Mutations in a nanobody directed at a Paenibacillus YmaF family protein

Target, a YmaF family protein from Paenibacillus (possibly one domain of it): MDKESAMPQQKVREQPAHAHFYRAVTSVSLGHSHILEFYVYPANGDAYDGHQHNYQGHTMVNRGHFHRVIGTTGPAIPLPDGSHIHEVYDRVDDEPFSFQGGYYSTETGIPRHEHTFEGPTGPGIGYWPPGW

Starting nanobody, numbered sequentially rather than by an antibody scheme: QVQLQESGGGLVQAGGSLRLSCAASGSTDSIHQMGWYRQAPGKQRELVAAINNRGRAFYANSVKGRFTISRDNAANTVYLQMNSLKPEDTAVYYCNVFVITRDLGFEDYWGQGTQVTVSS

The predicted pose of the binder on its target:
């Protein structure tokens, strides 16, 4: 499924495609946390239409492992300057992974555990120019 | 493979209340988020409210404080309590279920829609 099929399906020129950067430190679990940085998938939208963005990524490595993340943001929240942000509030996949020479696999030496993450995205980036 | 059964729409006077419900059946273990979108004539479909599998609710600014979304996980059912209804809430309301598949794809399932009409 692409994000446009689930959300506005129309090609609306006043709702240009864009993305947001997200950065957070996860909650502490088993005595550690992870840094999480990703761009959300592009979506068509503006500050007032309540659109959401899907995301997928993984945490940075800490203590020999990382976690995958996958989900969707909250709706657009307009800011006074005309830009917008989105709330993120979710948890990582509980399976720990480590990189193995070009691949990754379950890190069997670390028990399954969760971390939560929350906070806003940055403002929208990558908008189509006006007049498309 | 998720099927949705919506109910609860209708005609109501401004200031009134309605409660929408949407029951999901089928392959429900992969549901990440359930929610409601609406579409008024001549407008684009917009998110009204959603609740994720951690219980976090998200609301459009236009409905905050008036609408409440809740979820019964045992019944795989989402509810939208719509209070203090206004004529601008008039729309077809669609239940949505957002699924993250085992191969890490995204899928959305949609109900057939239920009309909500708020008279002044």
């Amino acid at each position: 499924m692409d994000k446009e099929s689930a959300m506005p399906q129309q090609k609306v020129r006043e709702q240009p495609a864009h993305a947001h950067f997200y950065r957070a430190v996860t909650s502490v679990s088993l005595g550690h946390s992870h840094i999480l940085e990703f761009y959300v998938y592009p979506a068509n939208g503006d500050a007032y239409d309540g659109h959401q963005h899907n995301y997928q990524g993984h945490t940075m490595v800490n203590r020999g492992h990382f976690h995958r993340v996958i989900g969707t943001t909250g709706p657009a929240i307009p800011l006074p300057d005309g830009s917008h942000i989105h709330e993120v509030y979710d948890r990582v996949d509980d399976e720990p992974f480590s990189f193995q020479g070009g691949y990754y696999s379950t890190e069997t030496g670390i028990p399954r555990h969760e971390h939560t993450f929350e906070g806003p995205t940055g403002p929208g980036i990558g908008y189509w120019p006006p007049g498309w | 493979q998720v099927q949705l059964q919506e109910s609860g729409g209708g005609l109501v006077q401004a200031g009134g209340s309605l409660r929408l419900s949407c029951a999901a059946s089928g392959s429900t273990d992969s549901i990440h988020q359930m929610g409601w979108y609406r579409q008024a004539p001549g407008k684009q479909r917009e998110l009204v409210a959603a609740i994720n599998n951690r219980g976090r609710a998200f609301y459009a600014n236009s409905v905050k404080g008036r609408f409440t979304i809740s979820r019964d996980n045992a019944a795989n059912t989402v509810y939208l309590q719509m209070n203090s209804l206004k004529p601008e809430d008039t729309a077809v309301y669609y239940c949505n279920v957002f699924v993250i598949t085992r191969d890490l794809g995204f899928e959305d399932y949609w109900g057939q829609g239920t009309q909500v009409t708020v008279s002044s």

All structures and binding outcomes described here are computational estimates, and none has been measured.

Design 1. The mutation D108->E lengthens an acidic residue in the binder's CDR3 that has no persistent contact with the target. The predicted interaction keeps about the strength of the starting design, which remains the incumbent, the best design so far. E108 finds no lasting partner either, although the neighbouring E107 now rests against target K3. Keeping the charge at a position with little part in the interface probably changes little.

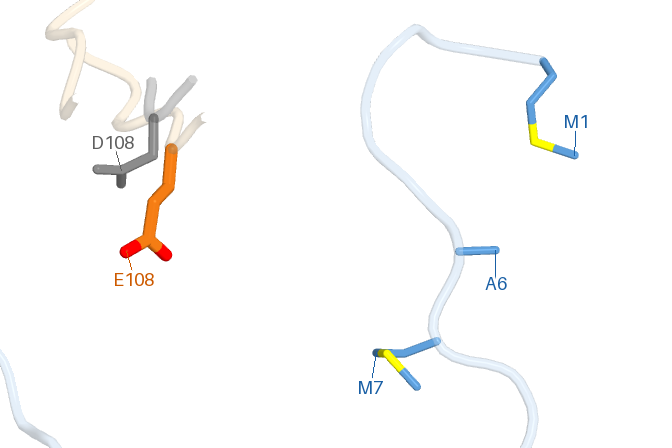
Binder mutation D108->E, with the old side chain in gray, the new one in orange, and target M1, A6 and M7 in blue. Each close-up shows one of several predicted models, with close polar atoms joined by dashes; the discussion ignores those that don't recur across predictions.

Design 2. E107->D shortens the adjacent CDR3 residue, which also lacks a steady target contact in the incumbent. After this mutation, the predicted affinity for the target is lower. The variant cannot be placed on the target with confidence, and the incumbent's contacts do not explain the loss.

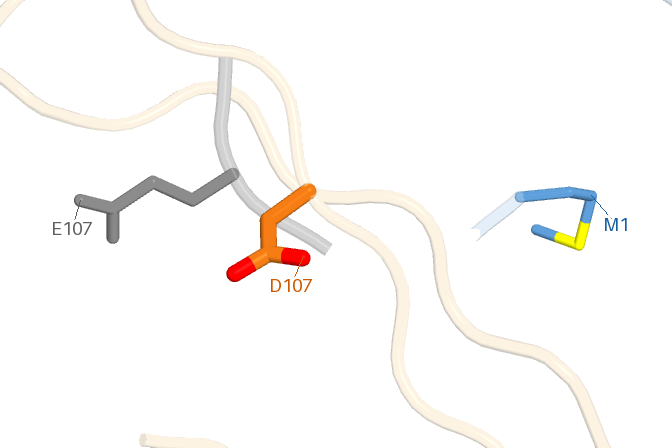
Binder mutation E107->D, shown with target M1.

Design 3. R56->M in CDR2 is combined with E107->P in CDR3. Binder R56 forms a salt bridge with target E87 and lies against target Y89, whereas E107 has no regular partner. This pair of mutations is predicted to disfavor binding to the target. No reliable bound arrangement emerges. Methionine cannot keep the salt bridge, and proline may restrict the CDR3 backbone, so either mutation could be responsible.

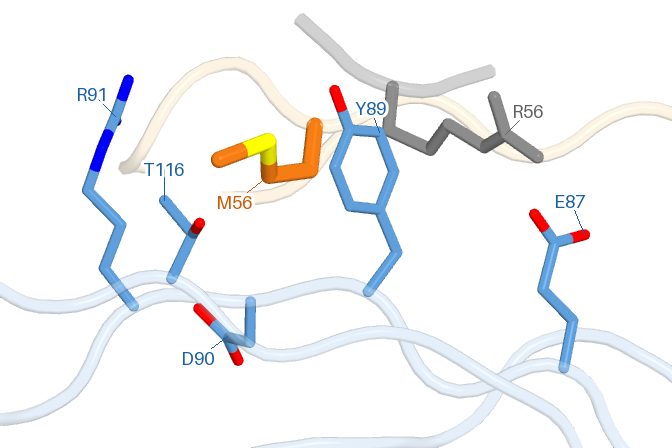
Binder mutation R56->M, shown with target E87, Y89, D90, R91 and T116.

Design 4. L104->I alters a CDR3 leucine that packs against I70, a strand residue of the target. With this mutation, the model suggests that the binder may well bind less avidly. Its position on the target becomes uncertain. Isoleucine matches leucine in size and is similarly hydrophobic, but it branches closer to the backbone, which may suit neither the contact nor the shape of the loop.

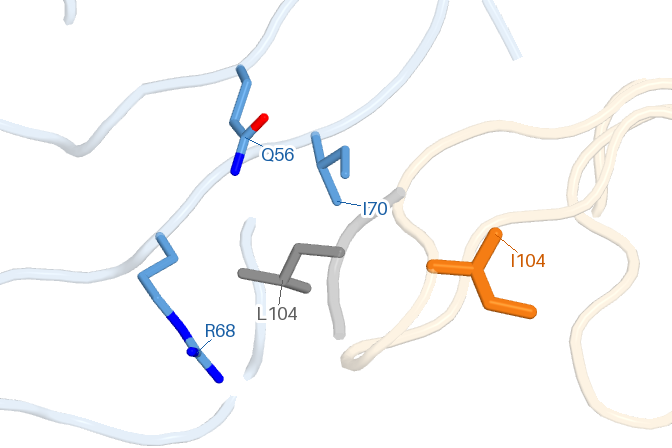
Binder mutation L104->I, with the variant laid onto the incumbent's pose beside target Q56, R68 and I70.

Design 5. F106->L replaces a CDR3 ring that touches target Y41, N54 and I70. The computed interaction of this variant loses strength against the incumbent. The complex is too uncertain for new contacts to be assigned. Leucine keeps the hydrophobic character, but it probably cannot span these target residues as a broad, flat ring does.

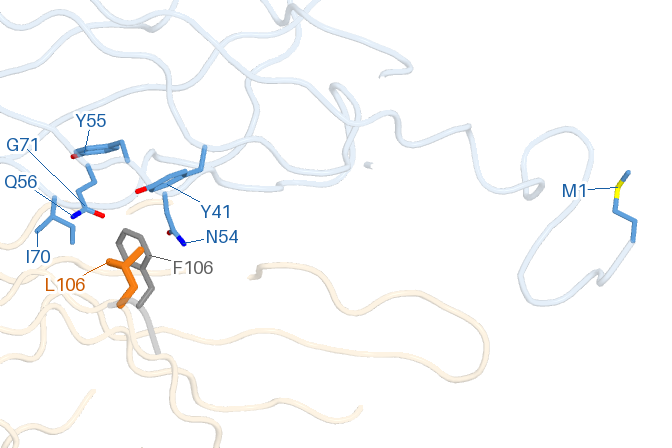
Binder mutation F106->L, shown with target residues including Y41, N54, Q56 and I70.

Design 6. R56->F and F106->V change both the binder arginine that meets target E87 and Y89 and the ring that meets target Y41, N54 and I70. After the two mutations, the expected affinity is lower. No dependable pose is found. Loss of the salt bridge and a smaller side chain at position 106 are both plausible causes, and this design does not separate them.

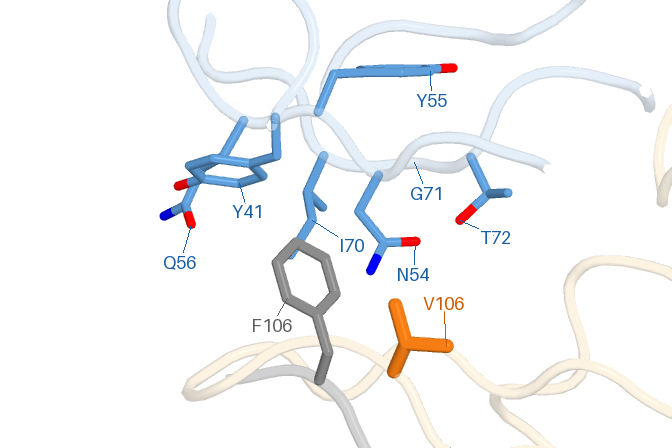
Binder mutation F106->V, shown with target residues including Y41, N54, I70 and T72.

Design 7. F58->Y adds a hydroxyl to a CDR2 ring that lies against the target loop residues G74 and P75 and the strand residue E87. This mutation is predicted to favor binding, and the variant becomes the incumbent. Y58 keeps the same packing partners, while binder F98 gains a contact with target K3. Tyrosine preserves a flat face for the glycine and proline, and its polar tip may be better suited to the surroundings of E87. No new hydrogen bond appears, however, so the contacts explain the gain only in part.

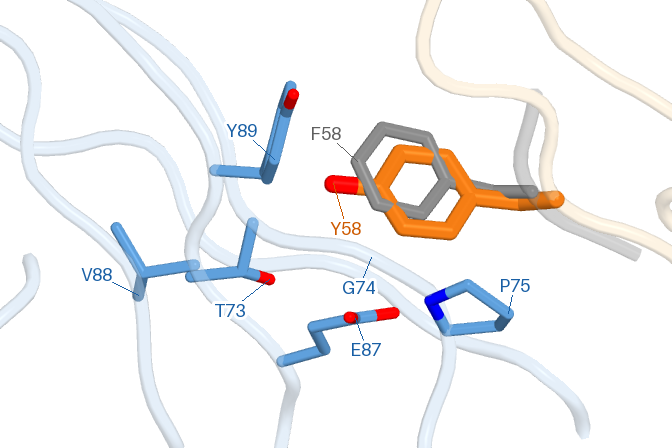
Binder mutation F58->Y, shown with target residues including G74, P75, E87 and Y89.

Design 8. F98->Y and E107->D are introduced into CDR3 of the incumbent, which now carries Y58. Binder F98 packs against target K3, N54 and T72, and E107 has no stable contact. With these mutations, the modelled binder may well hold the target less avidly. Y98 only grazes N54 and T72, D107 remains unengaged, and binder H32 loses its hydrogen bond to target D90. The looser contacts may contribute, but E107->D is already unfavorable alone in design 2, so the loss cannot be assigned to the tyrosine.

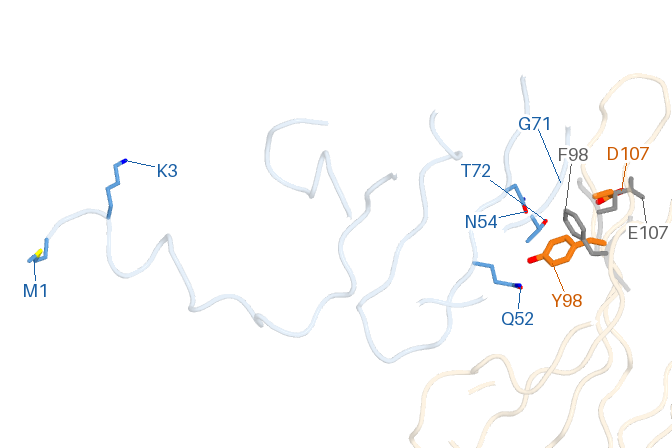
Binder mutations F98->Y and E107->D, shown with target residues including K3, Q52, N54 and T72.

Design 9. I100->M and L104->F change two CDR3 residues that both rest on target I70. The predicted interaction loses a great deal of strength against the incumbent. The variant has no well-defined placement. Both replacements are hydrophobic, which suggests that the packing around I70 depends on shape as well, although the effects of the flexible methionine and the bulky phenylalanine cannot be told apart.

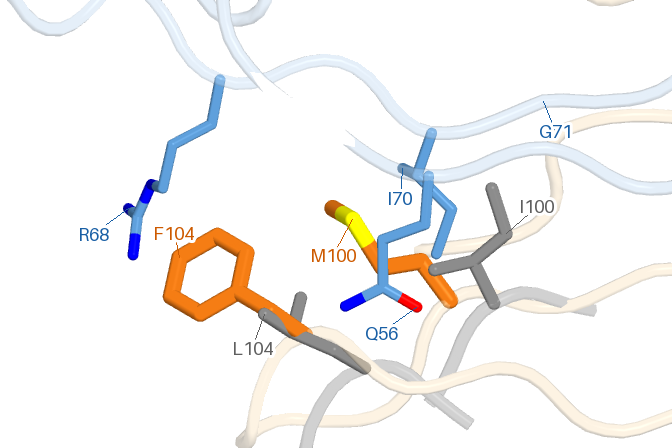
Binder mutations I100->M and L104->F, shown with target Q56, R68, I70 and G71.

Design 10. F98->Y is made alone, at the binder ring that contacts target K3, N54 and T72. After this mutation, the computed affinity is lower. Y98 forms hydrogen bonds with N54 and T72 and still packs against N54, but it no longer reaches K3. Binder R56 also gains packing against target E87. In this setting the new hydrogen bonds may not repay the lost packing and the cost of removing water from the hydroxyl.

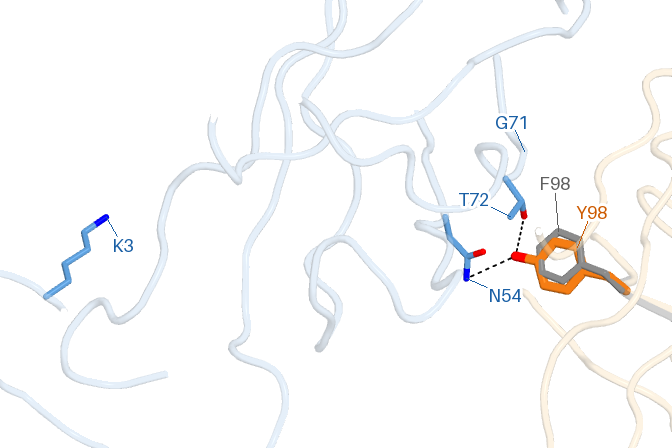
Binder mutation F98->Y, shown with target K3, N54, G71 and T72.

Design 11. F98->Y is paired with D108->E. In the incumbent, binder F98 touches target K3, N54 and T72, and D108 also lies against K3. Together the mutations have a roughly neutral influence on predicted binding, and the incumbent is retained. Y98 makes only marginal contact with target Q52, N54 and T72, E108 has no steady partner, and binder F106 gains a contact with target G71. Comparison with design 10 suggests that E108 offsets the cost of the tyrosine, though not through any direct contact.

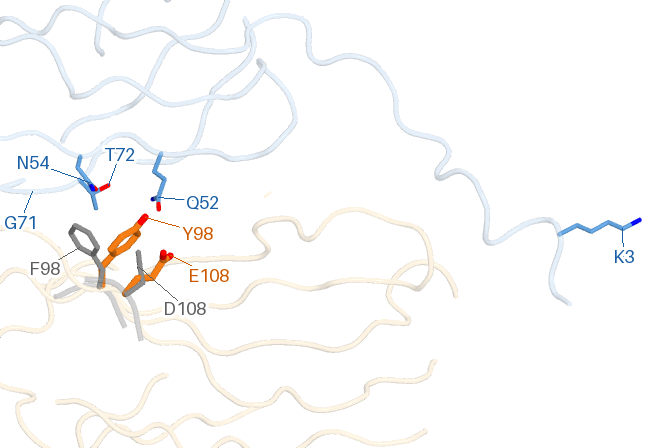
Binder mutations F98->Y and D108->E, shown with target K3, Q52, N54, G71 and T72.

Design 12. R56->F alone replaces the CDR2 arginine that pairs with target E87 and leans on target Y89. With this mutation, the binder is expected to bind far less avidly. No trustworthy complex is obtained. A phenyl ring could in principle pack against Y89, but it offers no charge to E87. Every design that removes this arginine fares worse, which is consistent with an important salt bridge.

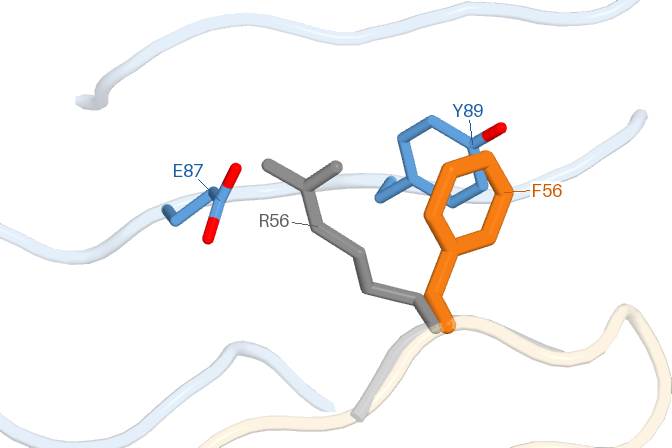
Binder mutation R56->F, with the variant laid onto the incumbent's pose beside target E87 and Y89.

Design 13. Y58->Q removes the binder ring that covers target G74, P75 and E87, and F106->Y adds a hydroxyl to the ring that meets target Y41, N54 and I70. The modelled interaction is far weaker than that of the incumbent. The binding geometry is unresolved. Glutamine may leave the target loop poorly covered, and the added hydroxyl may crowd its site, but neither mutation is tested alone.

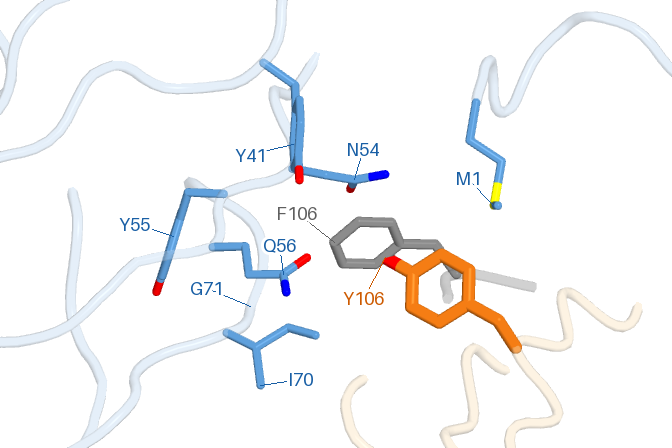
Binder mutation F106->Y, with the variant laid onto the incumbent's pose beside target residues including Y41, N54 and I70.

Design 14. Q33->N in CDR1 accompanies F98->Y in CDR3. Binder Q33 forms a hydrogen bond with target Q52, and F98 packs against target K3, N54 and T72. After these mutations, the predicted affinity is much higher, and the variant becomes the incumbent, carrying N33 and Y98 along with Y58. The binder shifts on the target. N33 keeps the bond to Q52, packs against T72 and forms a hydrogen bond with the backbone of target T73, while Y98 settles against Q52 and T72. Binder H32 also gains a contact with T72, and framework Y37 now touches target G50 and bonds to its backbone. The shorter amide probably lets the binder seat more closely. Only Q33->N distinguishes this variant from design 10, so it is decisive alongside Y98, but its effect alone is unknown.

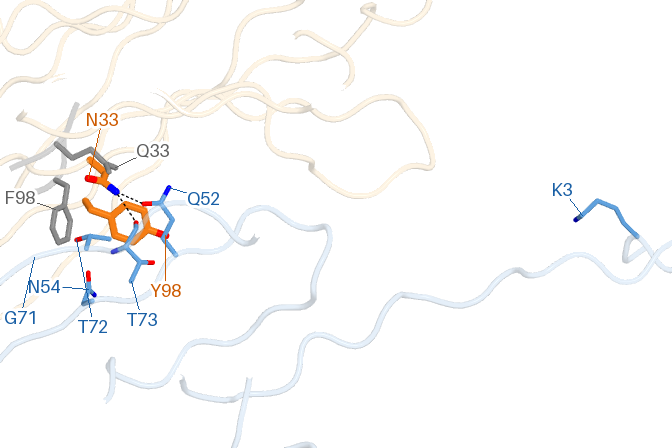
Binder mutations Q33->N and F98->Y, shown with target residues including Q52, N54, T72 and T73.

Design 15. Y58->N places a small amide where the new incumbent's CDR2 ring meets target G74, P75 and E87. This mutation is computed to disfavor binding strongly. The binder no longer adopts a credible pose. Phenylalanine and tyrosine both pack here, whereas both designs with an amide fare much worse, so this target loop appears to need an aromatic face.

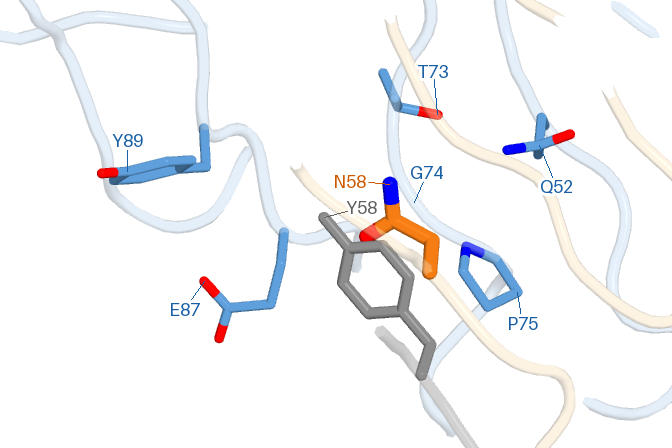
Binder mutation Y58->N, shown with target residues including T73, G74, P75 and E87.

Design 16. F106->S puts a small polar residue in place of the CDR3 ring that contacts target Y41, N54 and I70. With this mutation, the prediction is that the binder may well bind much less avidly. The pose shifts, and S106 forms a hydrogen bond with target Q56. Binder R54 gains hydrogen bonds to target Y89 and the backbone of F117, as well as packing against target T116. Meanwhile, binder H32 loses its packing against target G71 and T72, and N33 loses its bond to target Q52. The new contacts apparently cannot replace a ring that may also help hold CDR1 in position.

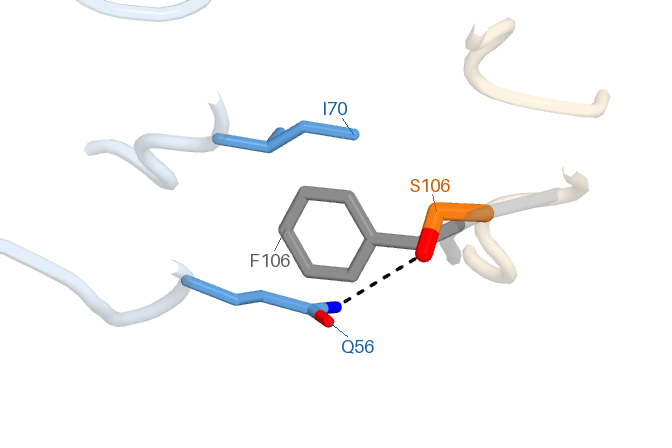
Binder mutation F106->S, with the incumbent laid onto the new pose beside target Q56 and I70.

Design 17. T28->I changes a CDR1 residue with no lasting target contact, and N52->S shortens a CDR2 residue that forms a hydrogen bond with the backbone of target Y89. The predicted interaction loses strength against the incumbent. I28 makes no steady contact, and S52 scarcely reaches Y89. Serine may be too short to keep the backbone bond, although an effect of I28 is not excluded.

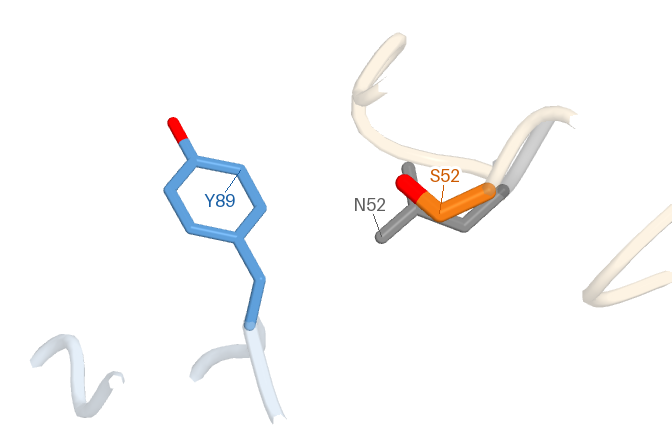
Binder mutation N52->S, shown with target Y89.

Design 18. Y98->F removes the hydroxyl from the binder ring lying against target Q52 and T72, and L104->G removes a side chain that rests on target I70. After these mutations, the computed affinity is much lower. F98 only brushes target Q52, N54 and T72, and G104 hardly meets target Q56 and I70. Binder Y37 loses its packing against target G50 and its bond to Q52, and binder A50 loses contact with target P75, although F106 gains one with target G71. Glycine probably sacrifices packing and loosens CDR3, and the tyrosine may matter alongside N33, but the two effects are not separated.

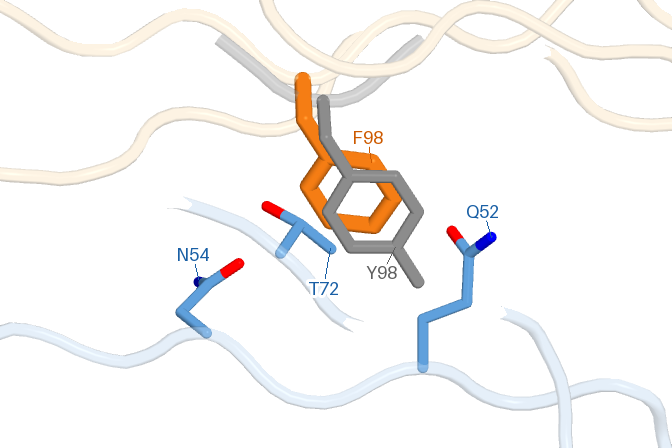
Binder mutation Y98->F, shown with target Q52, N54 and T72.

Design 14 is the best overall, with much stronger predicted binding than the starting nanobody and a confidently modelled interface. It carries Q33->N, F58->Y and F98->Y.

Final sequence: QVQLQESGGGLVQAGGSLRLSCAASGSTDSIHNMGWYRQAPGKQRELVAAINNRGRAYYANSVKGRFTISRDNAANTVYLQMNSLKPEDTAVYYCNVYVITRDLGFEDYWGQGTQVTVSS

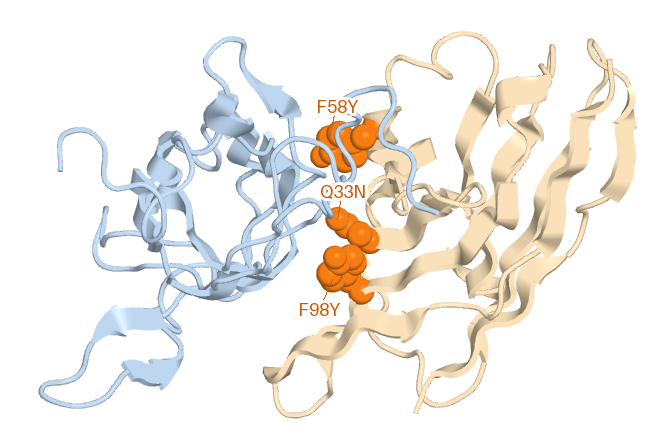
The final complex, with the target in pale blue, the binder in pale orange, and the mutated side chains N33, Y58 and Y98 as orange spheres.

The predictions favor a binder that combines closely fitted hydrophobic packing with polar groups of suitable reach. In CDR3, I100, L104 and F106 gather around target I70, with leucine preferred at 104 and a phenyl ring at 106 that extends to target Y41 and N54. In CDR2, the preferred residues are arginine at 56 to pair with target E87, an aromatic ring at 58, best as tyrosine, over target G74 and P75, and probably asparagine at 52 to reach the backbone of target Y89. Around target Q52, T72 and T73, the short amide of binder N33 is favored together with Y98, although that tyrosine is unfavorable as a single mutation. Binder H32 and the framework residues Y37, Q44 and L47 add contacts, but no substitutions test them.

The predictions argue against removing the charge at binder position 56, losing the rings at 58 or 106, and reshaping the side chains around target I70, even conservatively. E107 is also best retained despite its lack of a steady contact. Added hydrogen bonds do not improve predicted binding in the designs that give up packing to make them, and the large gain comes where both improve together.